# Notebook: a minibinder against an archaeal formiminotransferase-like domain

The target is a formiminotransferase C-terminal subdomain domain-containing protein from Archaea; the chain used here may be one domain of it.

Target sequence: MNLRDVEQCPMHVAFEACKSIASDHGIEVPGSELVGLVPLSAMLESGAWYADESTTDEDSIVLAAIQGLGLDQLGRFDPNERIIEYALKGALNQ

The binder is an 86-residue minibinder.

Starting design: QTARLVFEFIDPDDEEQIDRAPDIPDDVKAEIREKKGGGGDLVVYFEINGRREGVAVIDPNADDEDYAARIAELAARLRAAFSRLQ

Co-folded model of the target and the binder:
Amino acid sequence: MNLRDVEQCPMHVAFEACKSIASDHGIEVPGSELVGLVPLSAMLESGAWYADESTTDEDSIVLAAIQGLGLDQLGRFDPNERIIEYALKGALNQ
Amino acid sequence: QTARLVFEFIDPDDEEQIDRAPDIPDDVKAEIREKKGGGGDLVVYFEINGRREGVAVIDPNADDEDYAARIAELAARLRAAFSRLQ
Repeated sequence: MNLRDVEQCPMHVAFEACKSIASDHGIEVPGSELVGLVPLSAMLESGAWYADESTTDEDSIVLAAIQGLGLDQLGRFDPNERIIEYALKGALNQ
Repeated sequence: QTARLVFEFIDPDDEEQIDRAPDIPDDVKAEIREKKGGGGDLVVYFEINGRREGVAVIDPNADDEDYAARIAELAARLRAAFSRLQ
């Protein structure tokens, strides 16, 4: 089994569609907000879409998702608190 | 005027999360519950000037045809919301 094949999340597709349609109406979309937790696979999918082709390390891909979706525009977005797999890893270590 | 998206990943096995999700119509909640035991859905709320104008449900595991239909539905809901501002 390959965990990378479990799910895809199209957050960037929804966000870019919203920005495009809002732009047609002269409305600014400065960012997005997350309620609750997000699977790592969803962050990696959107991060890979926003990142440069040369970006291969997981932390940099996650940062690209945060920046691309504007998740930090209205407040702090801490991946270790908001990404399910990272939050679990932190709990297991301390 | 500004707009933003709010993302929420719904655990279809968490009835309290589904019941507490704001501004989700009952038919959308029923659709989410139909996937109990499977992967979760991404629910997208959109806000214009701080007011929630609607919701779309996106299945991240949809095949290409289902995905295109969900994107078209999202686009239609967004256009309807923005047109009400005209």

Every structure and every outcome below is computed, not measured, so whether any of these designs binds in reality is unknown.

In the starting model, the binder's first strand runs beside the target stretch from E28 to V35. Binder A3 forms a backbone hydrogen bond with target E28, L5 with E33, and F7 with both E33 and V35. The side chains of this strand do much of the greasy work: L5 sits among target A14, F15 and C18, F7 lies against M11 and S32, and F9 fills a pocket lined by C9, M11, L34, V38, P39 and A42. Binder R4 adds a salt bridge with target E33. The binder's third helix covers a second patch, with L78, R79 and F82 reaching target C18, I21, A22, H25 and I27. Each mutant below is compared with the running best, the most favorable design so far in the predictions.

## G54A + R77Q

G54 sits on the binder's third strand and R77 on its third helix. Neither has a lasting contact with the target in the starting model. The edits put a small methyl group at 54 and swap a positive charge for a neutral, polar side chain at 77.

The pair is computed to be favorable, and both edits are carried forward. A54 now rests against target L3, while the Q77 side chain lies against M1 and hydrogen-bonds to the backbone of N2. These new contacts probably help, though the two edits are not separated.

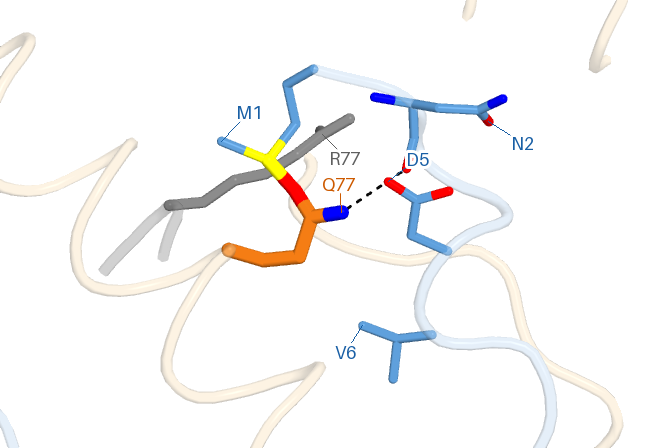
Close-up of R77Q, with the old side chain in gray, the new one in orange and target residues M1, N2, D5 and V6 in blue. Throughout, dashed lines are the polar contacts of just the one model drawn; the text counts only contacts that most of the models share.

## L78M

L78, on the third helix, lies against target A17, C18 and I21, a greasy patch. Methionine is also hydrophobic, but longer and more flexible than leucine.

Computed binding goes down, and the running best keeps L78. M78 still touches C18 and I21 but trades A17 for A14, and binder I48 loses its contact with target I27. The chemistry is so similar that these shifts offer only a partial explanation.

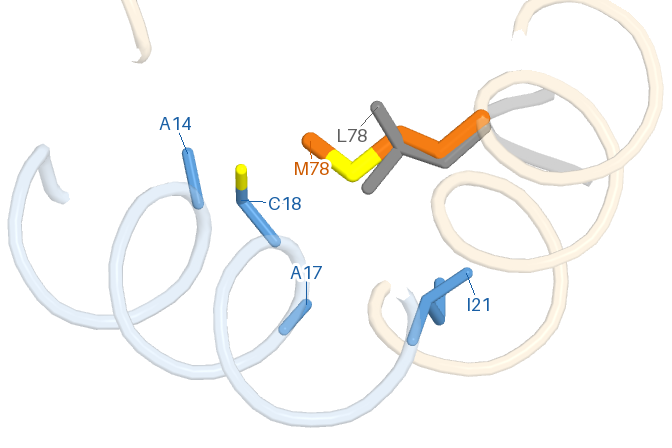
Close-up of L78M beside target residues A14, A17, C18 and I21.

## D41Y + P60A + Y67L

Three edits arrive together. D41, on the second strand, grazes target R4; P60, in a loop, grazes target E45; Y67, on the third helix, lies against target P10. The edits bring an aromatic ring to 41, a smaller side chain to 60 and a purely greasy one to 67.

The mutant is predicted to be tolerated, level with the running best, which stays unchanged. Y41 and A60 have no lasting target contact. L67 touches Q8 as well as P10, and binder I71 reaches A14. The light contacts given up at 41 and 60 were probably worth little.

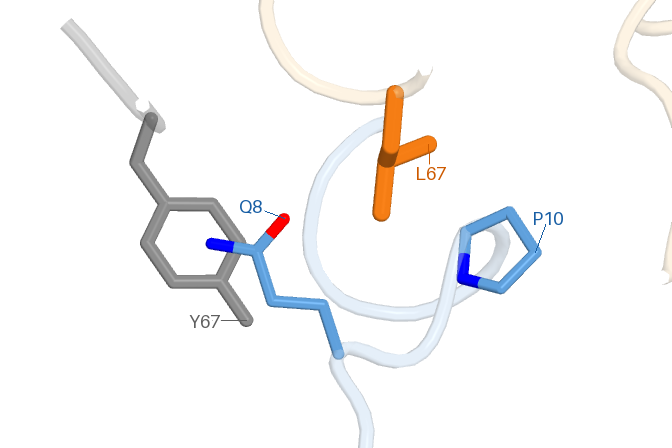
Close-up of Y67L, with the old binder laid onto the new pose, near target residues Q8 and P10.

## T2H + I48W + E73R + Q77M

T2, near the start of the chain, touches target E28 and P30. I48, on the second strand, touches I27. E73 skims D5 and V6 from the third helix, where Q77 also holds M1 and the backbone of N2. The edits introduce histidine, a large aromatic ring, a positive charge and a greasy side chain, in that order.

This mutant comes out behind in the prediction, and none of its edits is kept. H2 gains a hydrogen bond with E28, W48 keeps I27, and R73 hydrogen-bonds to the backbone of D5. M77 touches M1, L3 and V6 but cannot replace the side-chain hydrogen bond of Q77. That loss may contribute, but four simultaneous edits leave the cause open.

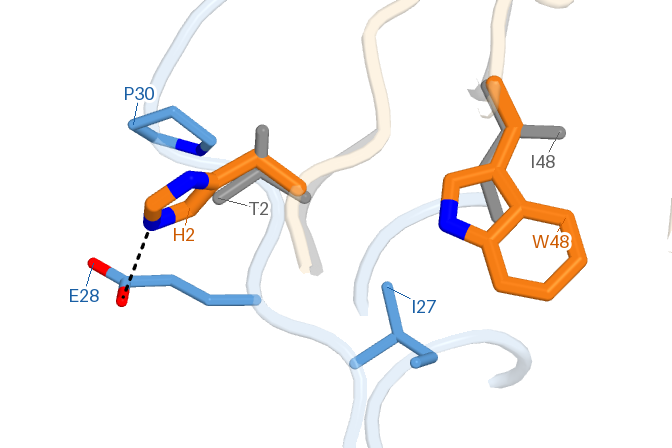
Close-up of T2H and I48W with target residues I27, E28 and P30.

## G40L + V57L + D66E + L78M

G40 is in a loop and D66 on the third helix, both without lasting target contact. V57, on the third strand, touches target L3, and L78 again covers A17, C18 and I21. The edits add a greasy side chain at 40, enlarge the one at 57, keep the negative charge at 66 and return methionine to 78.

The combination is predicted to be advantageous, and all four edits join the running best. L40 now meets target P39, and M78 keeps all three of its neighbors. The binder also shifts: L57 loses L3, I48 loses I27, and R52 loses a salt bridge with target E33, while binder E47, also negative, no longer sits close to E33. The new greasy contact at P39 is a plausible gain, but no edit can be credited alone.

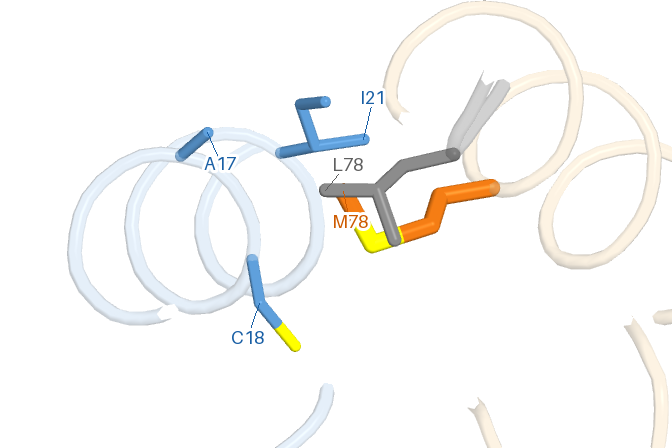
Close-up of L78M against target residues A17, C18 and I21.

## A21S + V44I

A21 lies in a loop and V44 on the second strand; neither has a lasting contact with the target. Serine adds a polar hydroxyl, and isoleucine adds one carbon to valine.

Computed binding stays level, so the running best is unchanged. S21 still has no target contact, and I44 just reaches target A14. Such small changes at the margin would be expected to matter little.

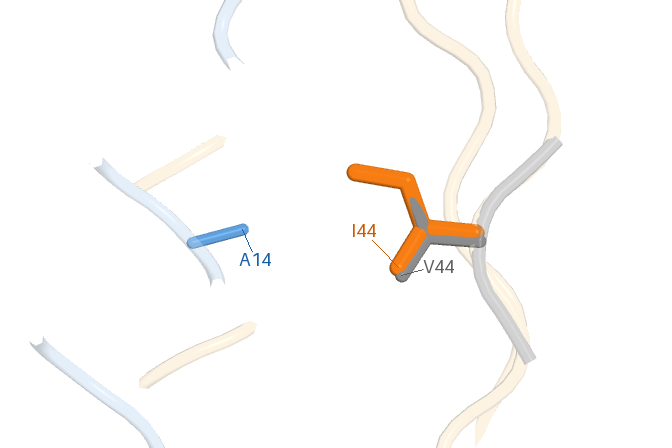
Close-up of V44I near target residue A14.

## L5D + F7Y + D64S + L85Y

Two of these edits fall on the first strand, where L5 sits among target A14, F15 and C18, and F7 against M11 and S32. Both also form backbone hydrogen bonds with the target. On the third helix, D64 grazes D5 and L85 grazes I27. The edits place a negative charge at 5, a hydroxyl on the ring at 7, a small polar group at 64 and a tyrosine at 85.

The mutant is predicted to be severely damaging, and the running best stands. The binder takes up a different pose: D5 and Y85 lose lasting target contact, and Y7 only grazes I84. S64 does gain the backbone of target R4. A charge at 5 is poorly suited to a greasy pocket and is a likely contributor, though the four edits are not separated.

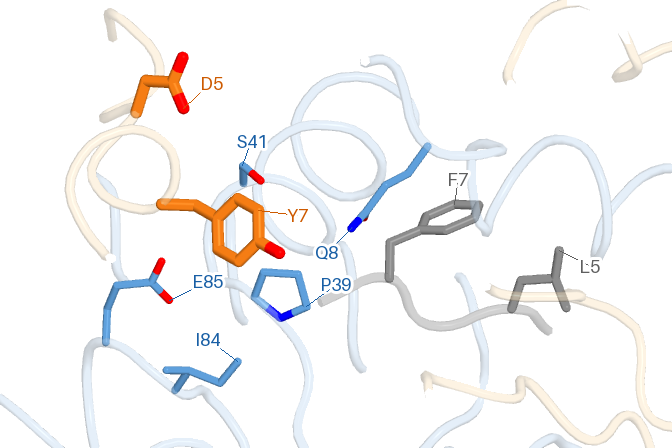
Close-up of L5D and F7Y, with the old binder laid onto the new pose, near target residues Q8, P39, S41, I84 and E85.

## V44I

Here V44I stands alone. V44 has no lasting target contact in the running best.

The edit is computed to be neutral, and V44 stays. I44 again just reaches target A14. Elsewhere, binder F9 gains C9 while L42 loses P10. One extra carbon at the edge of the interface seems to change little.

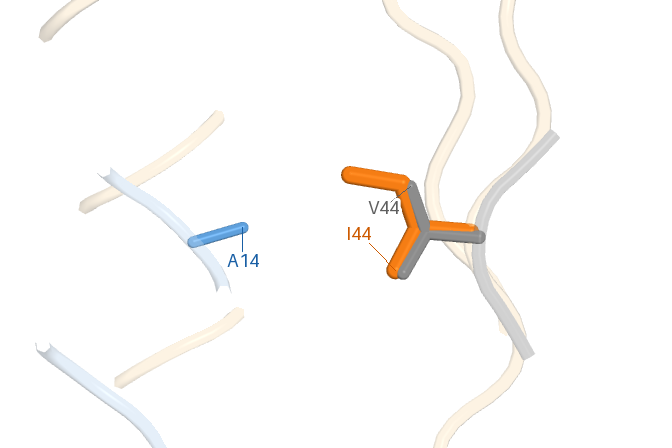
Close-up of V44I near target residue A14.

## V44I + Y45I + Y67R

V44I returns with two partners. Y45, also on the second strand, has no lasting target contact. Y67 is well engaged: its side chain hydrogen-bonds to the backbone of target E7 and C9 and lies against E7, C9 and P10. The edits remove an aromatic ring at 45 and exchange another for a positive charge at 67.

This mutant comes out ahead in the prediction, and all three edits are carried forward. The contacts do not explain it: R67 merely grazes Q8, I44 lightly meets P10 and A14, I45 touches nothing on the target, and binder V6 loses E33. Since V44I alone was neutral, the gain more likely lies with Y45I, Y67R or the combination.

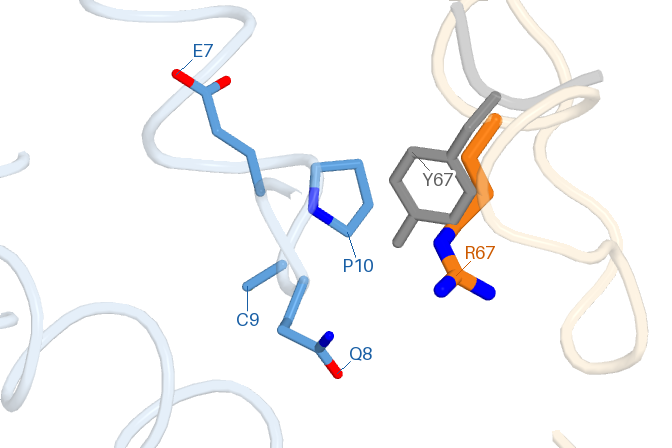
Close-up of Y67R near target residues E7, Q8, C9 and P10.

## T2S + R4K + L40M

T2 touches target E28 and P30, R4 forms a salt bridge with E33 and lies along L74, and L40 meets P39. Each edit is conservative: a smaller hydroxyl residue, another positive charge and another greasy side chain.

The mutant is predicted to perform about as well as the running best, which is kept. K4 retains both the salt bridge and L74, M40 adds I84 to P39, and S2 makes only light contact with I27, E28 and P30. Keeping the charge at 4 and the greasiness at 40 probably explains the tolerance.

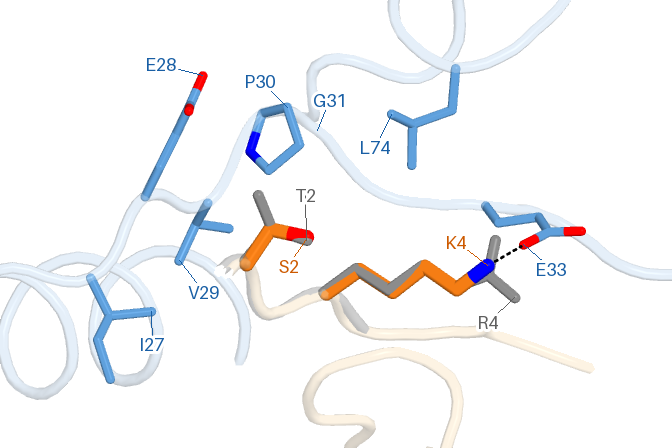
Close-up of T2S and R4K with target residues I27, E28, V29, P30, G31, E33 and L74.

## L5R + F9I

Both edits strike the first strand. L5 occupies the pocket of target A14, F15 and C18, and F9 the one formed by M11, L34, V38, P39 and A42. Arginine brings length and a positive charge; isoleucine stays greasy but lacks the ring.

Computed binding goes down sharply, and the running best is retained. The model no longer places the binder with confidence, so new contacts cannot be read. Burying a charge at 5 is the likelier problem, by inference, but F9I is not isolated.

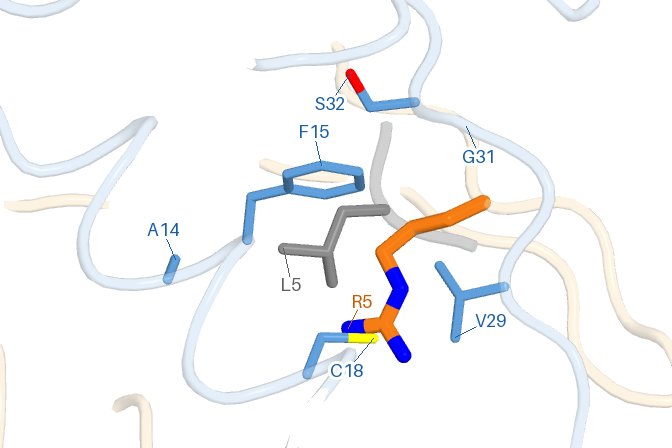
Close-up of L5R, with the variant laid onto the earlier design's pose, near target residues A14, F15, C18, V29, G31 and S32.

## F7L + E8R + D64Q

F7 lies against target M11 and S32, its strand neighbor E8 against V35, and D64, on the third helix, against V6. The edits replace a ring with a branched greasy side chain, reverse a charge and neutralize another.

The prediction puts this mutant level with the running best, which does not change. L7 keeps M11 and both backbone hydrogen bonds but gives up S32, while R8 and Q64 hold their old contacts. The largely preserved contacts fit the flat result, although opposing effects could be hidden in the trio.

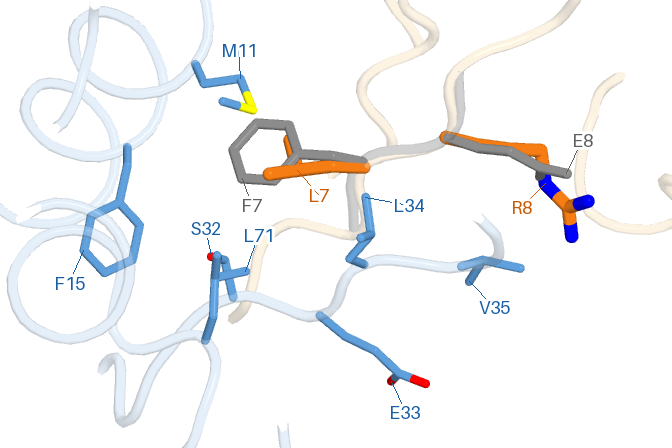
Close-up of F7L and E8R with target residues M11, F15, S32, E33, L34, V35 and L71.

## L74F

L74, on the third helix, makes light contact with target A14. Phenylalanine is larger and aromatic, but still greasy.

The swap is predicted to be tolerated without gain, and L74 stays. F74 makes the same light contact with A14, so the added bulk apparently finds nothing more to hold.

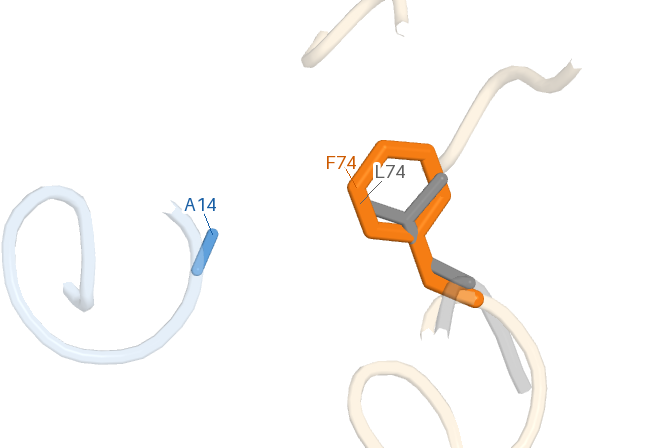
Close-up of L74F near target residue A14.

## N49G

N49 sits in a loop with no lasting target contact, and glycine removes its side chain entirely.

Computed binding is unchanged, and N49 is kept. G49 touches nothing on the target either. Binder D64 moves against target E7, bringing two negative charges close together, but the prediction shows no clear cost.

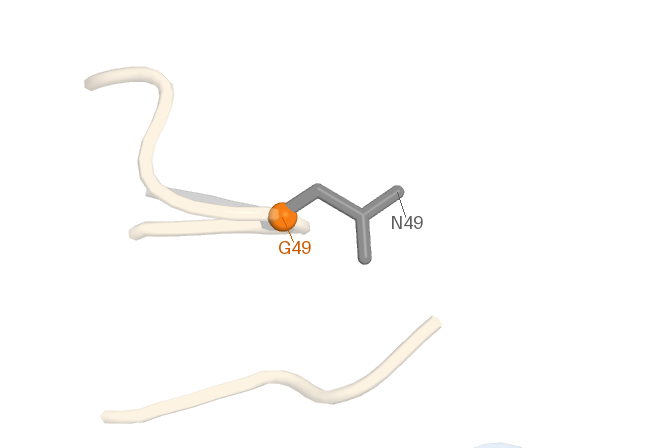
Close-up of N49G, where no target residue is close enough to be drawn.

## F7V

This edit tests position 7 alone. F7 lies against target M11 and S32 and forms backbone hydrogen bonds with E33 and V35. Valine is greasy but much smaller.

The edit is computed to be unfavorable, and F7 remains. V7 keeps the backbone hydrogen bonds and M11, and it swaps S32 for L34. With the backbone pairing intact, the loss of side-chain size is the likely reason.

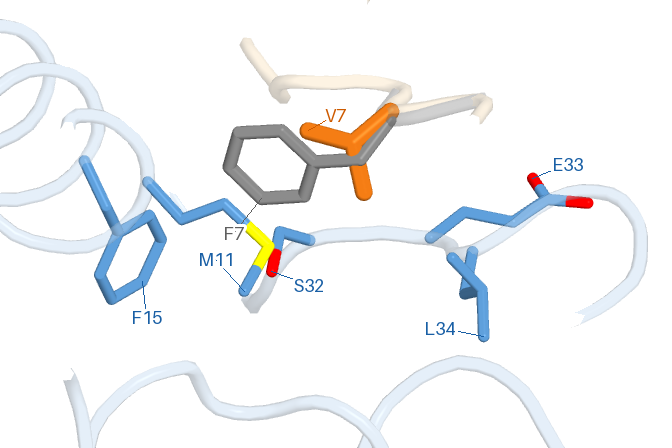
Close-up of F7V with target residues M11, F15, S32, E33 and L34.

## D41N

D41, on the second strand, has no lasting contact with the target. Asparagine is nearly the same size but carries no charge.

Computed binding goes up, and N41 enters the running best. N41 itself still has no target contact. Around it, binder F9 gains C9, L42 trades P10 for M11, and the R67 side chain hydrogen-bonds to the backbone of E7. Any benefit would have to be indirect, and the contacts do not show how it arises.

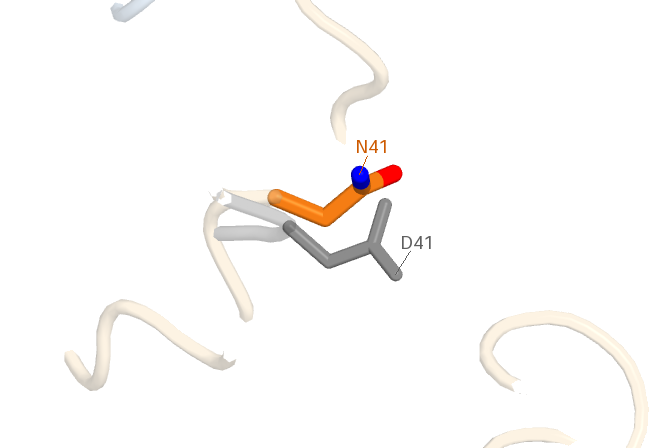
Close-up of D41N, where no target residue is close enough to be drawn.

## F9G + I71F

F9 fills the pocket of target C9, M11, L34, V38, P39 and A42, while I71, on the third helix, lies against P10. One edit removes a whole aromatic side chain and the other introduces one.

The mutant is predicted to be damaging, and the running best holds. G9 only grazes V35 and L37. F71 gains V13 and A14 beside P10, but D64 loses V6 and R67 loses its hydrogen bond to E7. The emptied pocket at 9 is the likely cause, since the contacts at 71 increase.

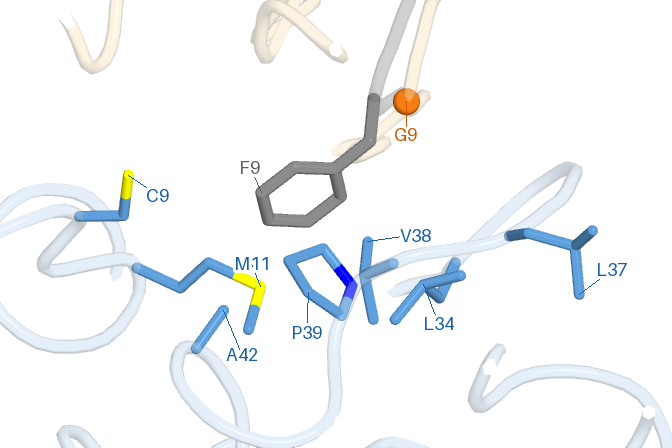
Close-up of F9G with target residues C9, M11, L34, L37, V38, P39 and A42.

## The overall best design

The best design is the D41N mutant with everything carried before it: G40L, D41N, V44I, Y45I, G54A, V57L, D66E, Y67R, R77Q and L78M. It is predicted to be far better than the starting design, with a confidently modelled interface.

Final design: QTARLVFEFIDPDDEEQIDRAPDIPDDVKAEIREKKGGGLNLVIIFEINGRREAVALIDPNADDEERAARIAELAAQMRAAFSRLQ

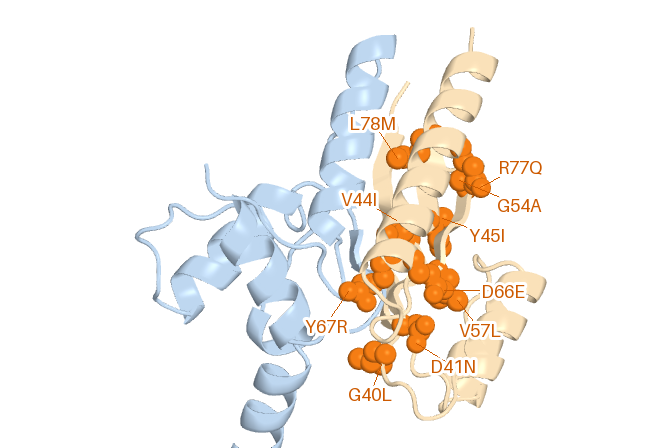
The whole final complex, with the target in pale blue, the binder in pale orange and side chains that differ from the start as orange spheres.

## What this target wants from a binder

The predictions favor a first strand that pairs with the target's E28 to V35 stretch and points greasy side chains into its pockets. Position 5 faces A14, F15 and C18 and suits leucine; both mutants with a charge there fall far behind, though always with other edits present. Position 7 favors phenylalanine: valine alone is worse, leucine is level only within a trio, and tyrosine appears only in a heavily losing group. Position 9 calls for a large greasy side chain, and phenylalanine is the best supported, since glycine and isoleucine occur only in losing combinations.

At position 4, a positive charge answers target E33, and lysine seems able to stand in for arginine. At position 40, leucine or methionine can meet P39. On the third helix, R79 and F82 cover I21 and its neighbors in the final model, but neither was varied. Position 78 wants a greasy side chain, yet the choice depends on context: methionine loses alone and is carried forward in a group. Arginine at 67 and glutamine at 77 both come from winning combinations, so their own shares remain uncertain.

Residues away from the contact surface can matter too, as D41N suggests, while V44I and N49G change little alone. The main things to avoid are charges in the pocket at 5 and lost side-chain bulk at 7, and probably at 9.